Designing a minibinder against the GAIN-B domain of adhesion G-protein coupled receptor G1

How does a small helical protein grip a surface that is part oil and part water? The target, the GAIN-B domain of chimpanzee adhesion G-protein coupled receptor G1, presents strands bearing valine, leucine and phenylalanine, bordered by charged side chains and loops with exposed backbone. A binder has to cover the nonpolar patches while offering new partners to the polar groups it takes out of water.

The target sequence is: DTVSFEEDRINATVWKLQPTAGLQDLHIHSRQEEEQSEILEYSVLLPRTLFQRTKGRRGEAEKRLLLVDFSSQALFQDKNSSQVLGEKVLGIVVQNTKVDNLTEPVVLTFQHQLQPKNVTLQCVFWVEDPTLSSPGHWSSAGCETVRRETQTSCLCNHLTYFAVLMVSSVEV

The starting binder, 94 residues long, is: MTKEEKKEEVEKYRILQRRISKNIANEYFSDFDFTQKQLENVLKLFVMVNAVVIEQFEKMVEKIKEGDSKGFKEAVKEMFRRVDENFEEYRKAQ

The predicted pose of the binder on its target:
């Protein structure tokens, strides 16, 4: 049971997780992105242990999983005007569950255009100012970045809004 | 309004939208009593509101760069009008 809604700069999909959630990892694959995008496609692996720790309602094992796929960073601007690869921000939310300190990581894998050597790619997640009085910011805490020439994987021990930052070295 | 004041205002709207989006996603998707149709309506609301805000933020930034204060104010008013319109459509569908 899957419900999705698509617009130009945002897609959202909701899955109703079956009672058998926790028996297998969940693999989500994007459709191919447009050729102009720096990101060609992505995948998300949600480890089965994620579903074993989530609480259901009394006597019911059904949970909803939300994936939000932004193709714009307009809603995620920090004070340094950090640049996000492909302007892609992925949000993952499990119903009624705060997910942190996972023993098996969530893995987000991006296939992307070759980047110049002076660009460092860093997996990050969005942190809101709890008082909502200043801009949020990107943090790499709890995420490991594994980079190849055209593939970057983010291994993260929590679920939030994720992105890959492009950090350019500045010539001295 | 100076360019810096307009940028601060946009940031306040950005913070507001993130809170609204989080509330829609967390509270509405956490209700197990929703029918499939109600869930579709909530998802549509979430996506449409974010889409409107993204579009209007891009216009606001453009108007700031152009120094067009009238255009900036119009983009703000249009954002709120379209957001309200989407919430009204949602209420009618529920």
């Amino acid at each position: 049971d899957t419900v999705s809604f698509e617009e130009d700069r945002i897609n959202a999909t909701v899955w109703k997780l079956q009672p058998t959630a926790g028996l297998q990892d969940l693999h989500i694959h994007s459709r191919q992105e447009e050729e102009q995008s720096e990101i060609l496609e992505y995948s998300v692996l949600l480890p089965r242990t994620l579903f074993q720790r989530t609480k259901g309602r009394r006597g019911e094992a059904e949970k909803r999983l939300l994936l939000v796929d932004f193709s714009s960073q307009a809603l995620f601007q920090d004070k340094n005007s950090s640049q996000v690869l492909g302007e892609k921000v992925l949000g993952i939310v499990v119903q009624n569950t705060k997910v942190d300190n996972l023993t098996e990581p969530v893995v987000l894998t991006f296939q992307h255009q070759l980047q110049p050597k002076n660009v460092t790619l860093q997996c990050v997640f969005w942190v809101e100012d709890p008082t909502l009085s200043s801009p949020g910011h990107w943090s790499s805490a709890g995420c490991e970045t594994v980079r190849r020439e055209t593939q970057t994987s983010c291994l993260c021990n929590h679920l939030t809004y994720f992105a890959v930052l492009m950090v350019s070295s500045v010539e001295v | 309004m100076t360019k810096e004041e307009k940028k601060e205002e946009v940031e306040k709207y950005r913070i507001l939208q993130r809170r609204i989006s989080k509330n829609i996603a967390n509270e509405y998707f956490s209700d197990f009593d929703f029918t499939q149709k109600q869930l579709e309506n909530v998802l549509k609301l979430f996506v449409m509101v974010n889409a409107v805000v993204i579009e209007q933020f891009e216009k606001m930034v453009e108007k700031i760069k152009e120094g067009d204060s009238k255009g900036f104010k119009e983009a703000v008013k249009e954002m709120f009008r379209r957001v309200d319109e989407n919430f009204e459509e949602y209420r009618k569908a529920q």

The binder meets the target with its first two helices and the loop between them. Each mutant is made from the current lead, the best design so far, and compared with it. All structures and outcomes here come from computation, so they are plausible forecasts that no experiment has checked.

What happens with S30T and D31W in the binder's loop, together with M48S in its second helix?

Result: the mutant scores level with the starting design, which remains the current lead. The binder's loop gives up backbone hydrogen bonds from positions 30 and 31 to target Gln95 and Arg64. Where Met48 rests against target Phe5 and Glu7, the short serine only grazes Glu7. Either these contacts matter little or new ones elsewhere offset their loss.

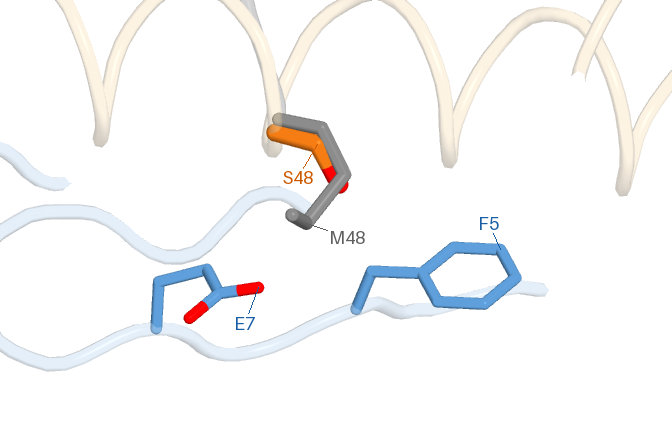
M48S is shown beside target Phe5 and Glu7, with the old side chain gray, the new one orange and the target's residues blue. Only one of the repeated predictions is pictured each time, with dashes for its possible hydrogen bonds; the description keeps to bonds found in a majority of the models.

What does R14Q, in the first helix, do?

Result: predicted affinity is higher, and this mutant becomes the current lead. Binder Arg14 lies against target Leu75 and Gln77 and hydrogen-bonds to the backbone of Ala74. Glutamine keeps both neighbors but bonds to the backbone of Gln77 instead. A shorter, neutral amide may simply fit this target loop more comfortably.

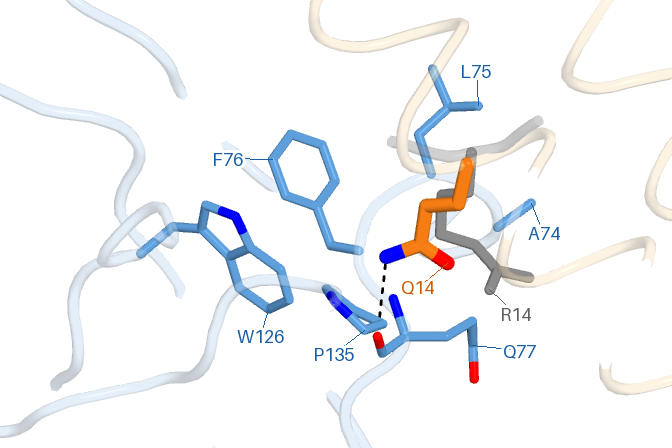
R14Q is shown with target Ala74, Leu75, Phe76 and Gln77.

How does the second helix respond to L43S?

Result: predicted binding is essentially unchanged, and the replacement is not kept. Binder Leu43 covers target Val3, Ser4, Phe5, Ala12 and Val14, whereas serine hardly reaches that surface. New contacts appear elsewhere, but they do not clearly explain the tolerance. A residue with many neighbors is not necessarily indispensable.

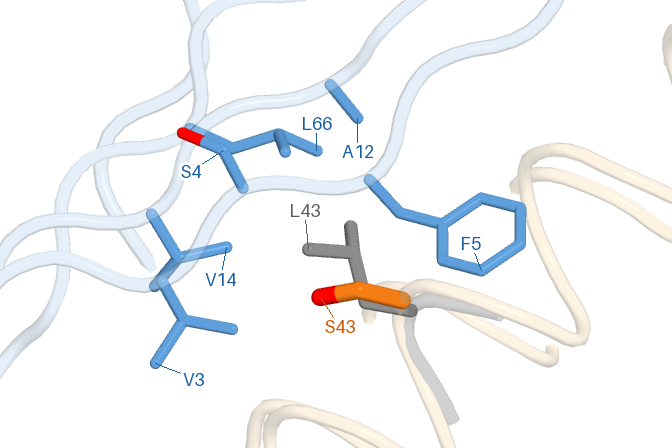
L43S is shown with target Val3, Ser4, Phe5, Ala12 and Val14.

What about F46I, one turn along the same helix?

Result: the mutant scores far below the current lead, so phenylalanine stays. Binder Phe46 reaches Val68 on a target strand, while isoleucine finds no lasting partner. The first helix is affected too, with binder Gln17 losing target Leu75. Both side chains are hydrophobic, which suggests that the ring's reach and shape are what count.

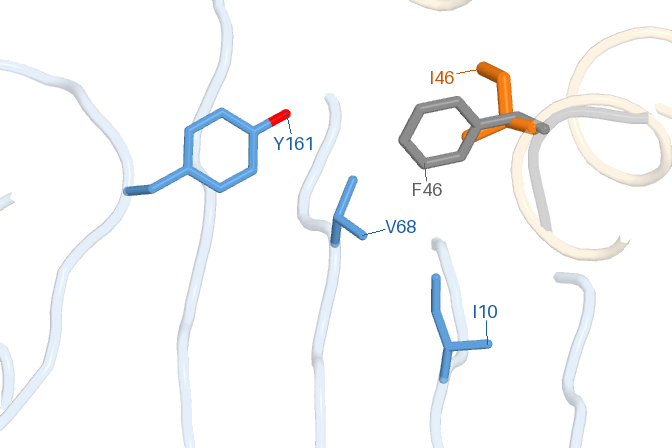
F46I is shown with target Ile10, Val68 and Tyr161.

Suppose F29M, at the end of the first helix, joins E40Q and E58I in the second. What follows?

Result: the combination is predicted to diminish binding greatly, and it is set aside. In the current lead, Phe29 touches target Leu66, Glu40 touches Val3, and Glu58 forms a salt bridge with target Arg9 and a hydrogen bond with Ser72. The mutant cannot be placed reliably on the target, so there are no new contacts to compare, and no single replacement can be blamed.

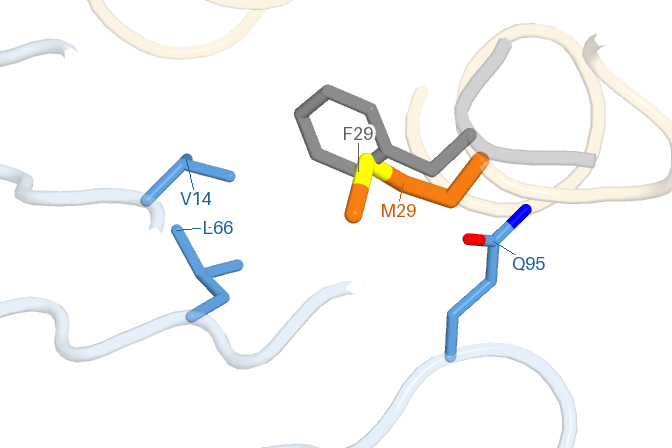
F29M is shown with target Val14, Leu66 and Gln95.

What comes of R18Q in the first helix?

Result: predicted affinity is much lower, and arginine is retained. Binder Arg18 pairs its charge with target Glu128, hydrogen-bonds to the backbone of Leu75 and leans on Phe76. With glutamine, no trustworthy arrangement of the complex emerges. This particular lead seems to depend on arginine's ability to span two target loops.

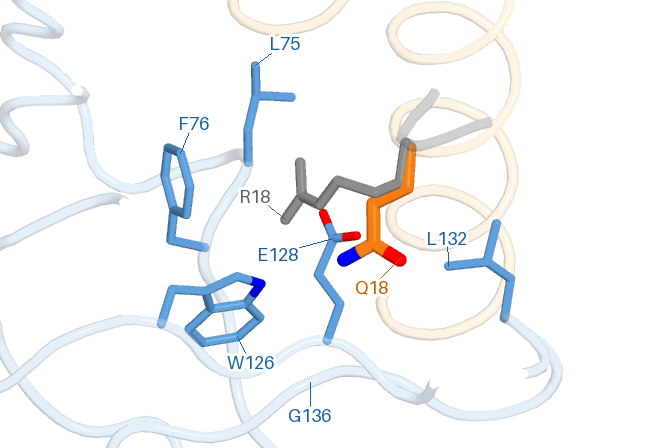
R18Q is shown with target Leu75, Phe76, Trp126 and Glu128.

How does Y28L, near the end of the first helix, fare?

Result: it outperforms the current lead in silico and takes its place. Binder Tyr28 has no consistent contact with the target, but leucine settles against target Val14 and Leu66. Next door, binder Phe29 gains target Val93. A compact aliphatic side chain probably suits this nonpolar strand surface better than a long ring tipped with a hydroxyl.

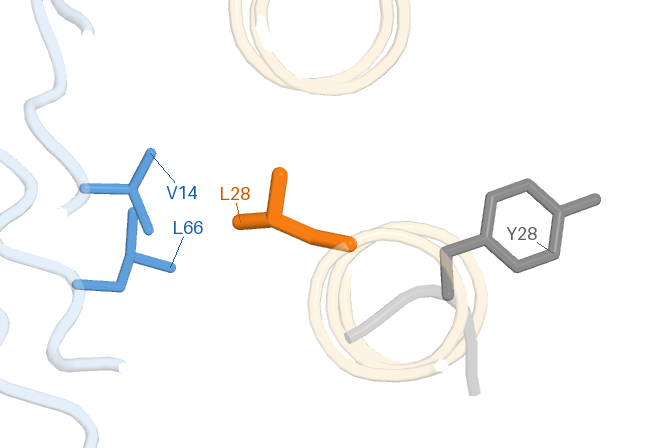
Y28L is shown with target Val14 and Leu66.

What is the effect of K22M, also in the first helix?

Result: it is expected neither to help nor to hurt, and lysine stays. Both side chains merely brush target Leu132, so removing the charge appears to buy no useful packing.

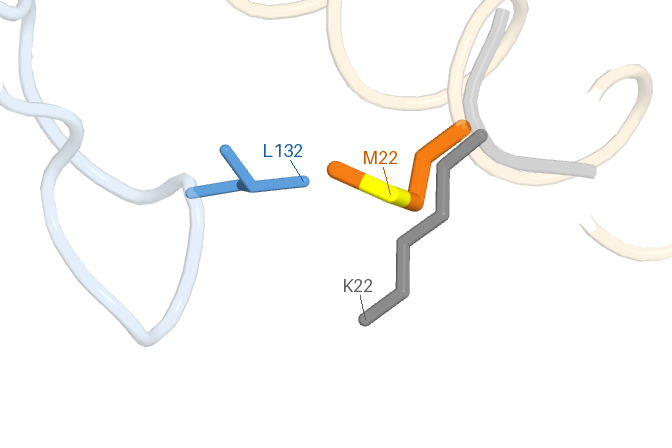
K22M is shown with target Leu132.

Where do R18V and R19M in the first helix, with I54E in the second, leave the design?

Result: the mutant underperforms in silico and is dropped. Binder Val18 lacks arginine's salt bridge to target Glu128 and its bond to the Leu75 backbone, and binder Met19 loses a bond to the backbone of target Leu132. Binder Glu54 gains a salt bridge to target Arg9 and a hydrogen bond to Ser72, but surrenders isoleucine's contact with Ile10 and Phe70. The new polar pairs apparently fail to repay the losses, though the cost cannot be divided among the replacements.

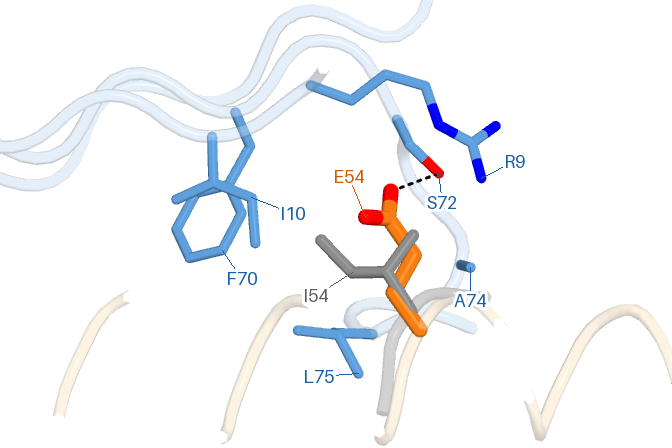
I54E is shown with target Arg9, Ile10, Phe70, Ser72 and Leu75.

What if R19F is combined with V53L and E58Y in the second helix?

Result: this set is expected to hurt badly, and the current lead stands. Beforehand, binder Arg19 bonds to the backbone of target Leu132, binder Val53 meets target Leu75, and binder Glu58 pairs with target Arg9. Afterward, the binder's position is uncertain. Added bulk or lost polar bonds could be responsible, but the contacts cannot say which.

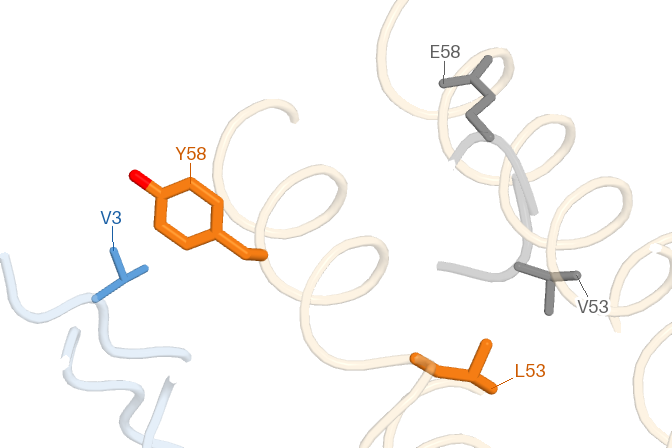
E58Y and V53L are shown with target Val3, the old binder laid onto the new pose.

How does E58Y fare alongside F32W in the loop and K44V in the second helix?

Result: the mutant scores far below the current lead and is not carried forward. Binder Phe32 normally nestles among target Lys16, Glu62, Lys63 and Arg64, and binder Lys44 lies against target Phe5. The mutant yields no dependable complex. Sharing E58Y with the previous mutant makes that replacement suspect, but it is never tested alone.

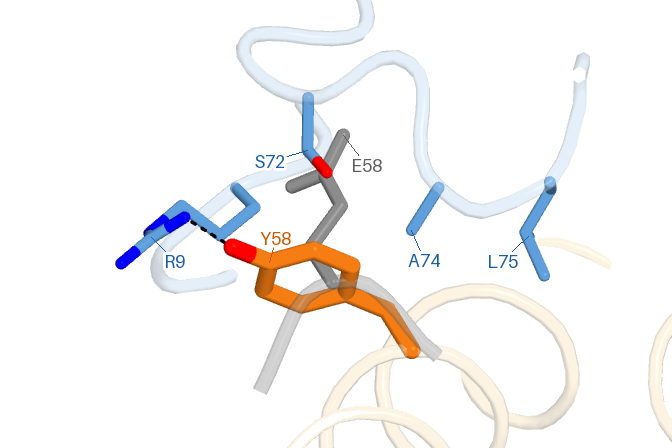
E58Y is shown with target Arg9, Ser72, Ala74 and Leu75, the old binder laid onto the new pose.

What does R18Q do now that the binder carries Leu28?

Result: predicted affinity is about the same, and the current lead keeps Arg18. Glutamine loses the salt bridge but still touches target Glu128, and it hydrogen-bonds to target Trp126 and the backbone of Pro135. Only Y28L separates this mutant from the earlier R18Q. Better anchoring at position 28 plausibly lets the interface absorb a change it previously could not.

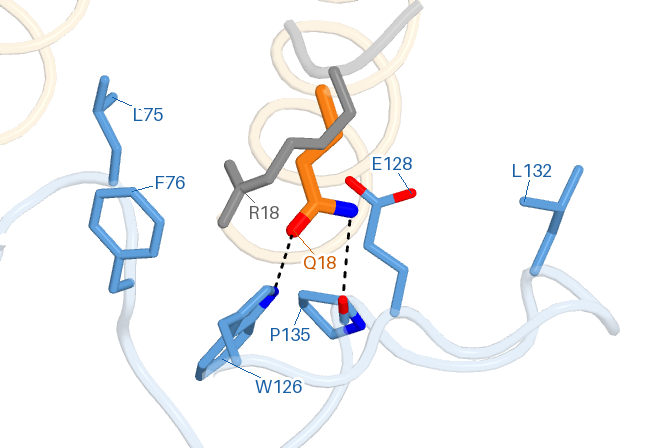
R18Q is shown with target Leu75, Trp126, Glu128 and Pro135.

And how do F29M, E40Q and E58I behave in the presence of Leu28?

Result: together they are predicted to boost binding slightly, giving a new current lead. The flexible binder Met29 keeps phenylalanine's neighbors and adds target Leu65 and Val94. Binder Gln40 still touches target Val3, and binder Ile58 rests against target Arg9 without a salt bridge. Binder Asp31 gains a salt bridge to target Arg58, while binder Leu28 loses its packing against Val14 and Leu66. No replacement can claim the small gain alone, but the reversal again shows how much the surrounding sequence matters.

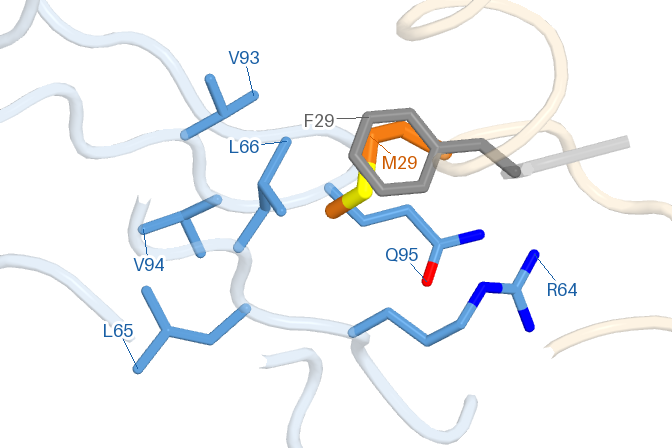
F29M is shown with target Arg64, Leu65, Leu66, Val93, Val94 and Gln95.

What happens with K22L in the first helix?

Result: the mutant underperforms severely in silico, so lysine remains. Binder Lys22 now lies against target Leu132, and with leucine there the complex cannot be modelled with confidence. Methionine is tolerated in an earlier lead, so lost charge alone is an unconvincing explanation. Leucine's branching or the changed background may matter, but the contacts leave this open.

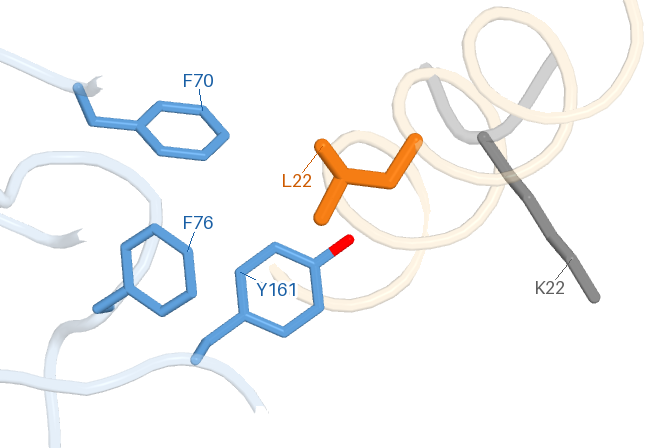
K22L is shown with target Phe70, Phe76 and Tyr161, the old binder laid onto the new pose.

The best design carries R14Q, Y28L, F29M, E40Q and E58I, and its predicted affinity is far higher than that of the start. Its sequence is: MTKEEKKEEVEKYQILQRRISKNIANELMSDFDFTQKQLQNVLKLFVMVNAVVIEQFIKMVEKIKEGDSKGFKEAVKEMFRRVDENFEEYRKAQ

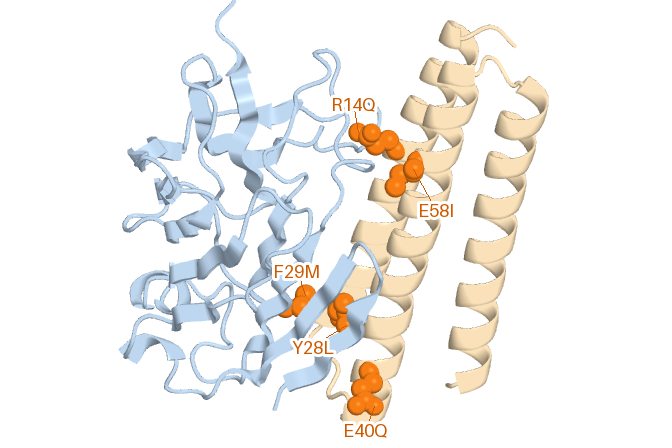
The whole final complex is shown with the target pale blue, the binder pale orange and the side chains that differ from the start as orange spheres.

What, then, does this target want from a binder? Over its strands, the predictions favor nonpolar side chains of particular shapes: phenylalanine at binder position 46, leucine rather than tyrosine at 28, and phenylalanine or, in the right company, methionine at 29. Binder Ile54 extends this nonpolar cover, though its contribution is not isolated. Against the target's loops, they favor hydrogen-bonding side chains, with glutamine at 14 and arginine as the safer choice at 18, opposite target Glu128. Binder positions 43 and 48 appear more forgiving.

The predictions argue against isoleucine at 46, leucine at 22, the combined replacement of binder Arg18, Arg19 and Ile54, and the tested combinations containing tyrosine at 58. Each preference belongs to the sequence in which it is seen, since a single replacement elsewhere can turn a large predicted loss into no change or a slight gain.